A lone arginine stood out on this part of the target, the only positively charged residue in a patch of acidic side chains, leucines, tyrosines and a few smaller neighbours. The target was an HPt domain-containing protein from a Nitrospinaceae bacterium, possibly just one domain of the full protein, and the binder was a helical miniprotein of 93 residues.

Target sequence: MDLQDGKCNRQRIVVNIDPDLEELIPGYLGNRLKDIQNAQALLSTGDFESIQRMGHTMKGSGGGYGFDFISAIGLALEEDAKEKNVKNIQASLNSLCDFLERVQVVYK

Starting binder sequence: MESELKSFRKKMKSLKGSADPESIGLASFRIVRLARAAVRGAENPEEAALALLDEFRRQLRENAPKFLDEVEPVRQKIEKIVREEKERRAASQ

A model of the two together, with the target as the first chain:
């Protein structure tokens, strides 16, 4: 079956963000898409140290901007990069990609 | 307020050599929030606002000087906060 069946089961993931951050959010989320692309390239070259640093930075920025899920992904990436766990790193990148496709930001 | 400023200074110091637009955006957001709180509690809103703007400028100069252009957008936001607080106080008379 394809999307033409009208099946729309992509539930939105609502995140409440401080209105004072509104102008920064599109760029912040766009940069997370770039992180996914960069992490795929880093995996292909075995550069786990760079993935670990990306994870550390993402953990902090996620918490600061109010995206607890992004912060959790950052922690997972940091820890799995230390162990060179490629399967878990890829799973986290897939989860981040899915989150970015479904997130709906509400400014309250 | 002093503990929040101490935390802000510590975070800015940690950005030395590694500051980027995302980290400076968060710093700007935080100093504006601190200014809103300080202005609300101050006998002189403009003086309170200027103190926090000077703190932000100083921290950028010391830790992220290539982002000094970010002082002006923050100044404009703080100026609006002061104006709104003065209007709020006037309306309460």
């Amino acid at each position: 079956m394809d999307l033409q069946d009208g099946k729309c089961n992509r539930q939105r993931i609502v995140v409440n963000i401080d209105p004072d951050l509104e102008e920064l959010i599109p760029g912040y989320l766009g940069n997370r898409l770039k992180d996914i692309q960069n992490a795929q390239a880093l995996l292909s070259t075995g550069d786990f140290e760079s993935i670990q640093r990306m994870g550390h930075t993402m953990k902090g920025s996620g918490g600061g901007y109010g995206f607890d899920f992004i912060s959790a992904i950052g922690l997972a990436l940091e820890e799995d990069a230390k162990e060179k766990n490629v399967k878990n790193i890829q799973a986290s990148l897939n989860s981040l990609c899915d989150f970015l496709e479904r997130v709906q930001v509400v400014y309250k | 307020m002093e503990s929040e400023l101490k935390s802000f200074r510590k975070k800015m110091k940690s950005l030395k050599g590694s500051a980027d637009p995302e980290s400076i955006g968060l710093a700007s957001f935080r100093i504006v929030r601190l200014a809103r709180a300080a202005v609300r509690g101050a006998e002189n809103p403009e003086e309170a606002a200027l103190a926090l703007l000077d703190e932000f400028r100083r921290q950028l100069r010391e830790n992220a000087p290539k982002f000094l252009d970010e002082v002006e957008p923050v100044r404009q936001k703080i100026e609006k906060i002061v104006r709104e607080e003065k209007e709020r106080r006037a309306a309460s008379q």

Every structure and outcome described here was computed, and none was measured in an experiment. A script chose the mutations, and each candidate was built from and compared with the parent, the best design up to that point. The starting design was the first parent, and it had no reliably predicted position on the target.

The first candidate carried E22N, in the binder's second helix. Relative to the parent, it was predicted to weaken the association with the target. The mutation traded a negatively charged glutamate for a shorter, neutral amide. Neither design settled into a trustworthy arrangement on the target, so there were no contacts to explain the difference. Glu22 stayed.

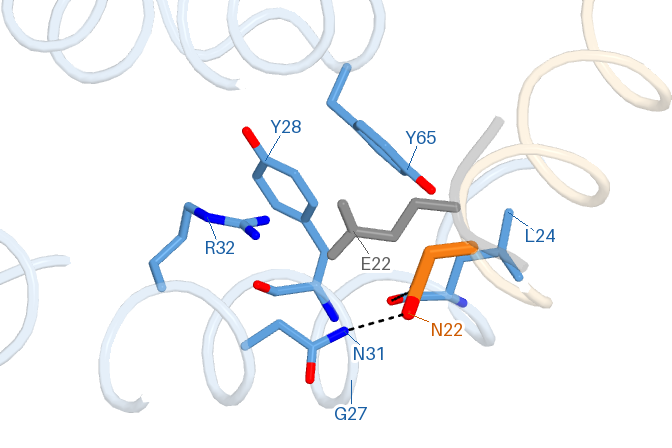
E22N, with the binder's old side chain in gray, its new one in orange and target residues in blue, including Tyr28, Asn31, Arg32 and Tyr65. Only one of the repeated predictions is pictured each time, with dashes for its possible hydrogen bonds; only those that persist from model to model count as bonds in the text.

Next came E22D at the same position. Against the parent, it likely won on predicted binding by a wide margin. The binder now had a well-defined place on the target, where its Asp22 packed against the target's Tyr28, hydrogen-bonded to Asn31, formed a salt bridge with Arg32 and made a backbone hydrogen bond with Tyr65. Aspartate has the charge of glutamate and roughly the size of asparagine, and neither of those had produced a clear complex. That suggested the spot needed both features together, a negative charge held on a short side chain. This candidate became the parent.

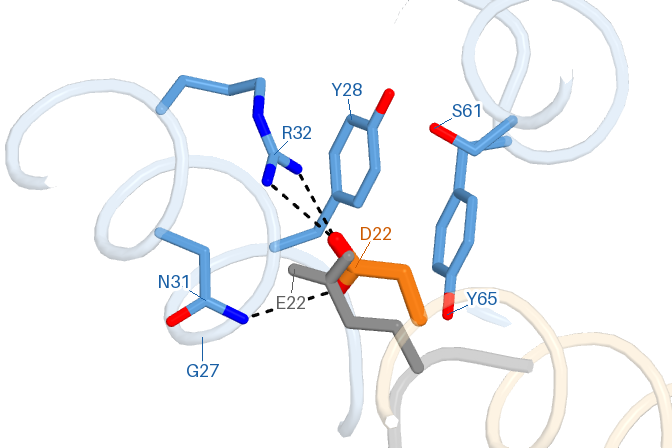
E22D, shown with target residues including Tyr28, Asn31, Arg32 and Tyr65.

With D22Y, the binder was expected to bind far worse than the parent. The aspartate's links to the target's Tyr28, Asn31, Arg32 and Tyr65 gave way to a model with no dependable binding position. Tyrosine can hydrogen-bond through its hydroxyl, but it is long and neutral, and presumably could not replace a compact carboxylate beside an arginine. Asp22 was kept.

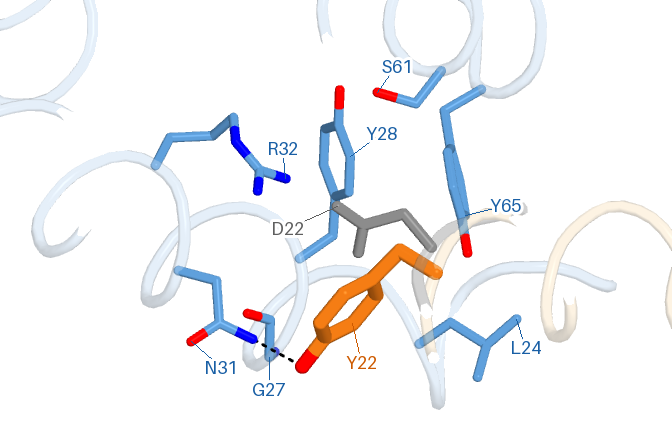
D22Y, with target residues including Tyr28, Asn31, Arg32 and Tyr65.

F29Y, two turns further along the binder's second helix, was predicted to strengthen the association relative to the parent. Phe29 had rested against the target's Asp18, Asp20 and Leu21. Tyr29 preserved that packing and added a hydrogen bond to Asp18. The two side chains differ only by a hydroxyl, so the new bond was the likely source of the gain. Tyrosine suits a surface like this one, offering a ring to the leucine and a polar tip to a nearby carboxylate. The mutation was carried forward.

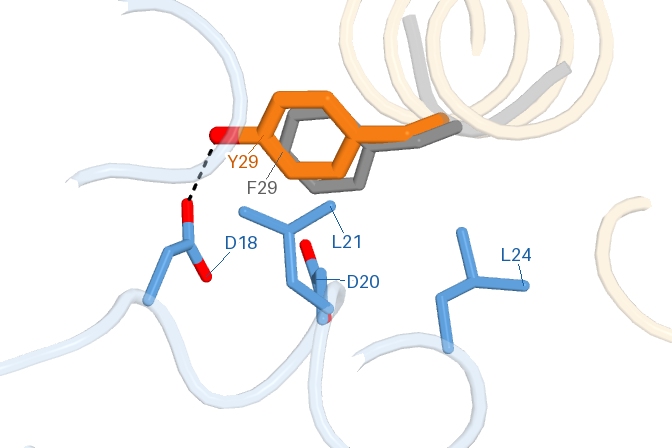
F29Y, beside the target's Asp18, Asp20, Leu21 and Leu24.

The next candidate combined D22S, L26Y and K77I. Against the parent, it lost heavily on computed binding. All three positions had touched the target. Besides the polar network around the binder's Asp22, its Leu26 had packed against the target's Gly64 and Tyr65 and made a backbone hydrogen bond with Tyr65, while Lys77, on the binder's fourth helix, had formed a salt bridge with the target's Glu23. The candidate gave up both charges, put a ring in place of the leucine and could no longer be placed with confidence. The loss could not be assigned to any one mutation, and none was kept.

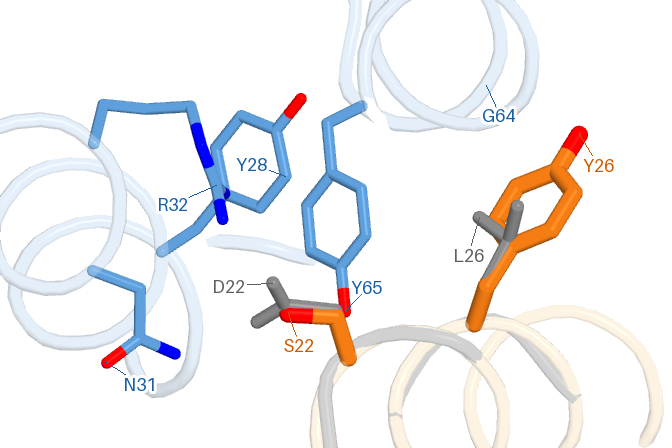
D22S and L26Y laid onto the parent's pose, with the target's Tyr28, Asn31, Arg32, Gly64 and Tyr65.

The Y29R candidate was predicted to bind much worse than the parent. Arg29 formed salt bridges with the target's Asp18 and Asp20 and still lay against Asp20 and Leu21. However, the tyrosine's packing on Asp18 was gone, and the binder's Leu26 lost its backbone hydrogen bond with the target's Tyr65. Since both phenylalanine and tyrosine had fared better here, a reasonable inference was that an aromatic ring seated the helix better than a flexible, charged chain. Exposed salt bridges also compete with water and often contribute less than their appearance suggests. Tyr29 remained.

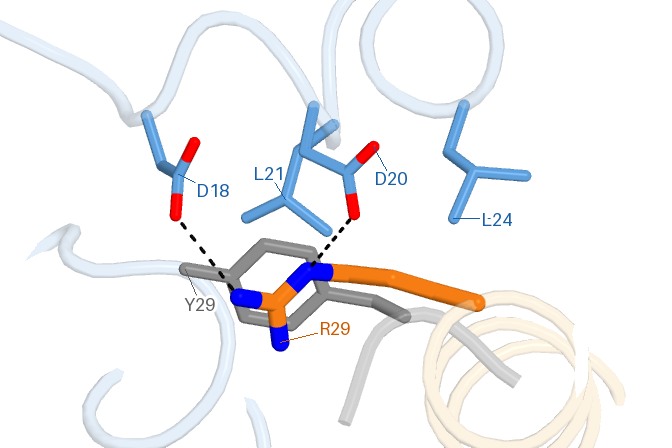
Y29R, with the target's Asp18, Asp20, Leu21 and Leu24.

Relative to the parent, L26A greatly weakened the modelled association. The binder's Leu26 had covered the target's Gly64 and Tyr65, and with alanine there no convincing complex emerged. Glycine has no side chain, so it leaves room on a helix surface for a partner's hydrophobic group to lie close. Alanine's single methyl was probably too small to fill that room. The parent kept its leucine.

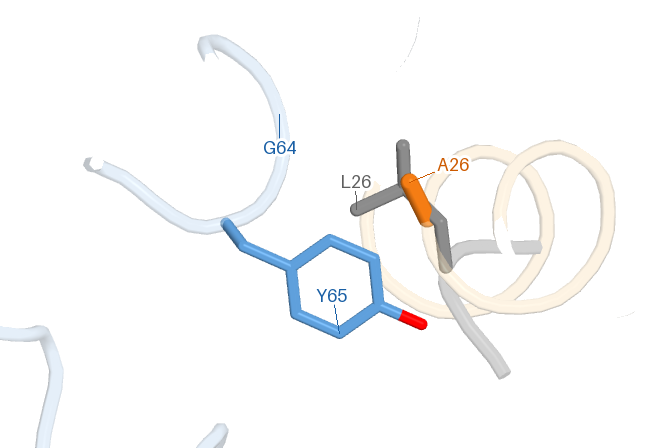
L26A, next to the target's Gly64 and Tyr65.

S7R, L52R and F67Y arrived together, and against the parent the trio likely won on modelled binding. They sat in the binder's first helix, its third helix and a loop, respectively. None of these positions made steady contact with the target before or after, so the contacts did not explain the gain. An effect on the binder's own fold or overall charge was conceivable, but no single mutation could be credited. All three passed into the new parent.

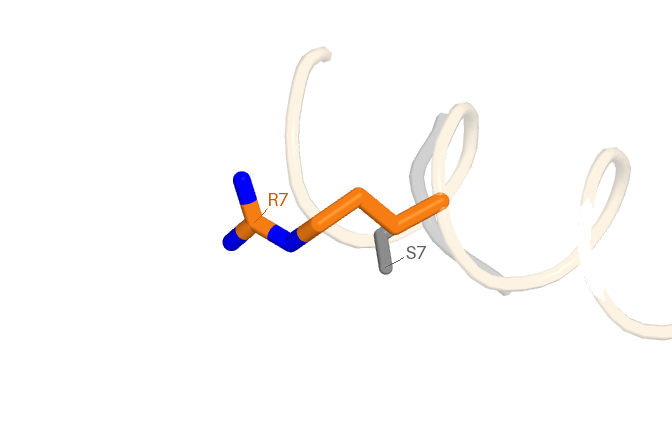
S7R, with no target residue close enough to be drawn.

A candidate with D20T, D22L and K77Y was expected to bind far worse than the parent. The binder's own Asp20, in a loop, had only grazed the target's Thr57, whereas Asp22 and Lys77 had formed salt bridges with the target's Arg32 and Glu23. With all three replaced by neutral residues, the binding position became uncertain. Losing the charge pairs was a plausible cause, though the individual effects could not be separated. The set was discarded.

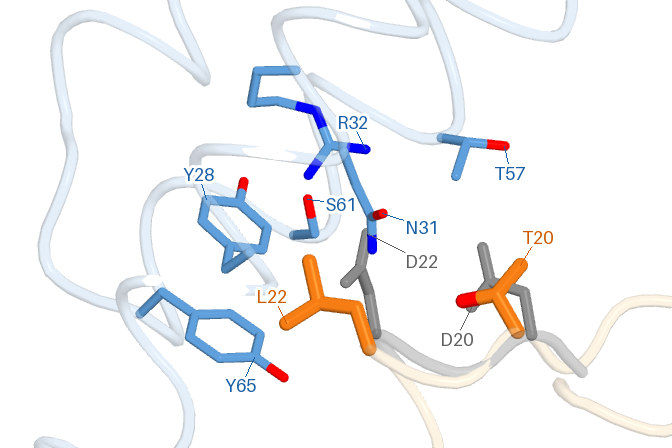
D22L and D20T laid onto the parent's pose, with target residues including Tyr28, Asn31, Arg32, Thr57 and Tyr65.

D22W was predicted to weaken the association sharply relative to the parent. The binder still had a defined position, with Trp22 lying against the target's Gly27, Tyr28 and Asn31 and retaining the backbone hydrogen bond with Tyr65. But the aspartate's hydrogen bond to Asn31 and salt bridge with Arg32 disappeared, as did the backbone hydrogen bond between the binder's Leu26 and the target's Tyr65. A large ring could evidently be accommodated, yet its packing did not seem to make up for the polar interactions. Asp22 stayed in place.

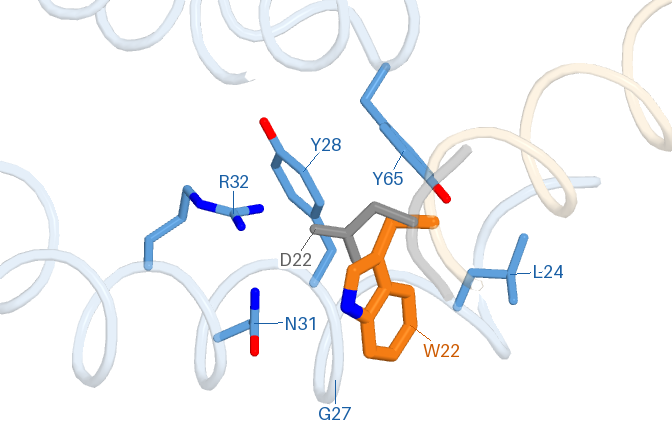
D22W, among target residues including Gly27, Tyr28, Asn31, Arg32 and Tyr65.

Against the parent, the combination of V32S, R57E and R58L roughly tied on predicted binding. Val32 belonged to the binder's second helix and the two arginines to its third, and neither the old nor the new side chains engaged the target consistently. That fitted the lack of a net effect, despite a sizeable change in charge. The parent was unchanged.

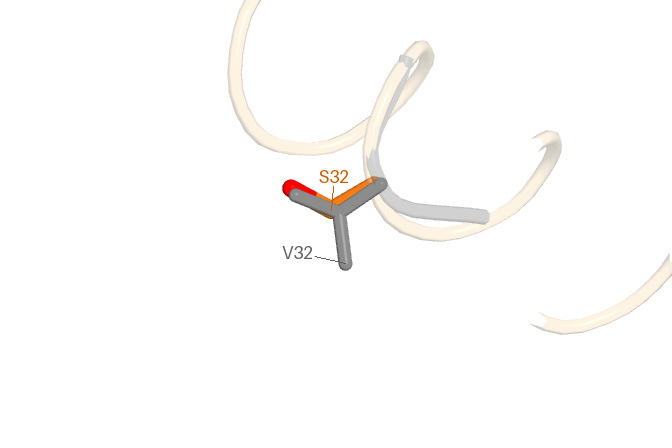
V32S, with no target residue near enough to appear.

With M1P, at the binder's amino terminus, the candidate was expected to bind about as well as the parent. Neither methionine nor proline had a lasting contact with the target. Elsewhere, a salt bridge appeared between the binder's Arg33 and the target's Asp20, but it brought no clear predicted benefit. The mutation was not adopted.

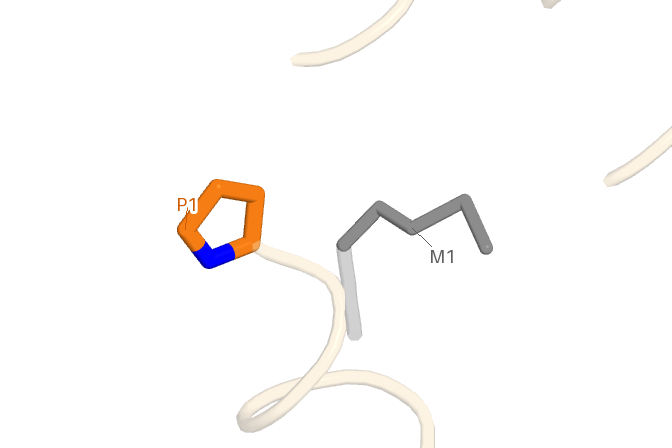
M1P, with no target residue within drawing range.

Relative to the parent, K80R left the predicted association essentially unaltered. It exchanged one long, positive side chain for another on the binder's fourth helix. Although position 80 lay just a turn from the binder's Lys77, neither residue there held a contact with the target, so the swap probably had little to act on. Lys80 was retained.

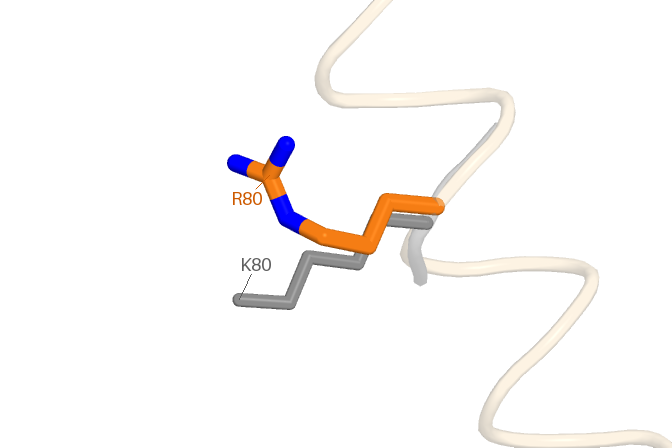
K80R, with no target residue close enough to show.

D22L was then tested alone, and against the parent it lost on computed binding by a large margin. The contacts with the target's Tyr28, Asn31, Arg32 and Tyr65 were replaced by an unresolved binding position. Leucine branches at the same carbon as aspartate, but its side chain has no charge and cannot hydrogen-bond, so a similar outline was apparently not enough. This mutation by itself sufficed for a loss like that of the earlier trio containing it. It was dropped.

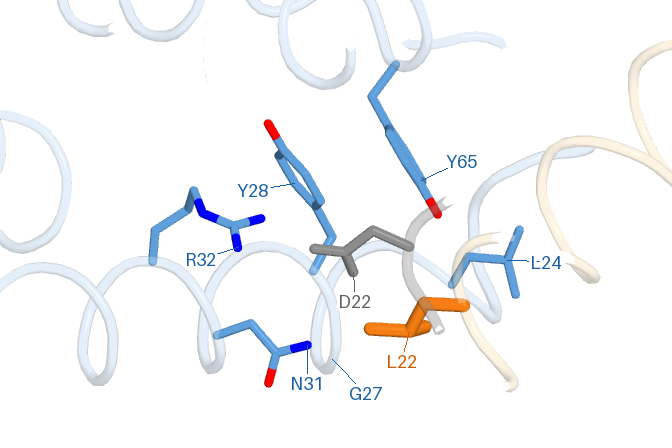
D22L, with target residues including Tyr28, Asn31, Arg32 and Tyr65.

The L26I candidate was predicted to bind worse than the parent. Like leucine, Ile26 packed against the target's Gly64 and Tyr65 and made the backbone hydrogen bond with Tyr65, so the contacts offered no direct explanation. Isoleucine branches closer to the backbone and is somewhat less comfortable in a helix, either of which might have compromised the fit. The penalty was milder than with alanine, consistent with a need for hydrophobic bulk, and Leu26 stayed.

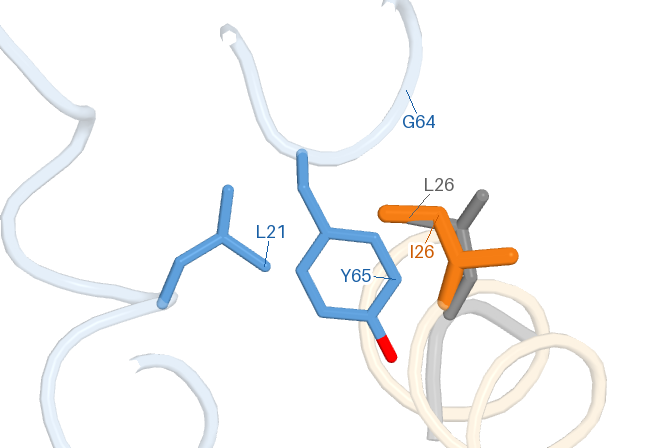
L26I, beside the target's Leu21, Gly64 and Tyr65.

Another candidate brought together D20G, L26Q and R36F. Relative to the parent, it was predicted to weaken the association severely. In the parent, the binder's Asp20 had brushed the target's Thr57, Leu26 had covered Gly64 and Tyr65, and Arg36, on the second helix, had formed a salt bridge with the target's Asp20. The candidate had no credible placement. A polar glutamine in a hydrophobic spot, a missing charge pair and a more flexible loop could each have contributed, and none of the mutations was kept.

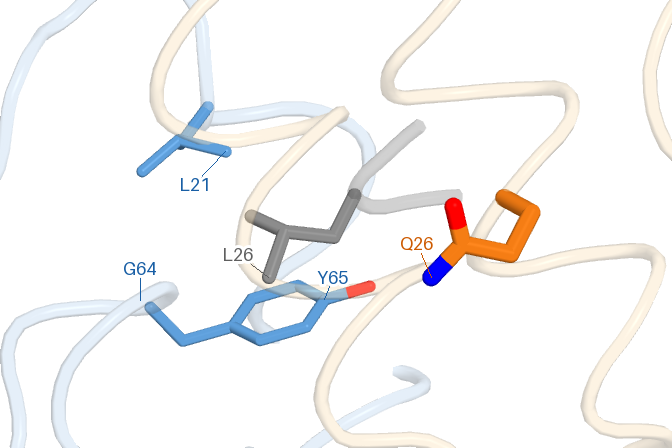
L26Q laid onto the parent's pose, with the target's Leu21, Gly64 and Tyr65.

The best design overall carried E22D, F29Y, S7R, L52R and F67Y. It was predicted to bind far better than the starting design, with a confidently modelled interface.

Final binder sequence: MESELKRFRKKMKSLKGSADPDSIGLASYRIVRLARAAVRGAENPEEAALARLDEFRRQLRENAPKYLDEVEPVRQKIEKIVREEKERRAASQ

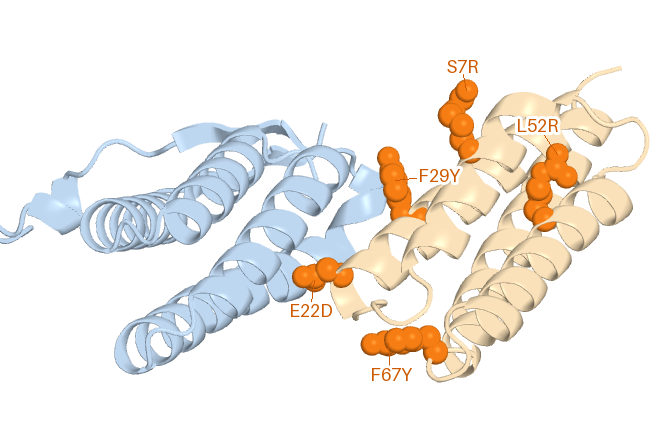
The whole final complex, with the target in pale blue, the binder in pale orange and the side chains that differ from the start as orange spheres.

The predictions favored a binder that met this target mainly with one face of its second helix. Position 22 needed a short, negative side chain to engage the target's Arg32 and Asn31 while resting on Tyr28, and aspartate beat every alternative tried. Position 26 did best with leucine over the target's Gly64 and Tyr65. Position 29 favored an aromatic ring against the target's Asp20 and Leu21, preferably tyrosine, whose hydroxyl could bond to Asp18. The binder's Arg36 and Lys77 added positive charges opposite the target's Asp20 and Glu23, although neither was tested alone.

The changes to avoid, according to the predictions, were lengthening or neutralizing the binder's Asp22, shrinking Leu26 or shifting its branch point, and trading the ring at position 29 for arginine in pursuit of salt bridges. Mutations away from the interface mostly made no difference, apart from one unexplained gain. The modelled target preferred side chains that matched each spot in both shape and chemistry.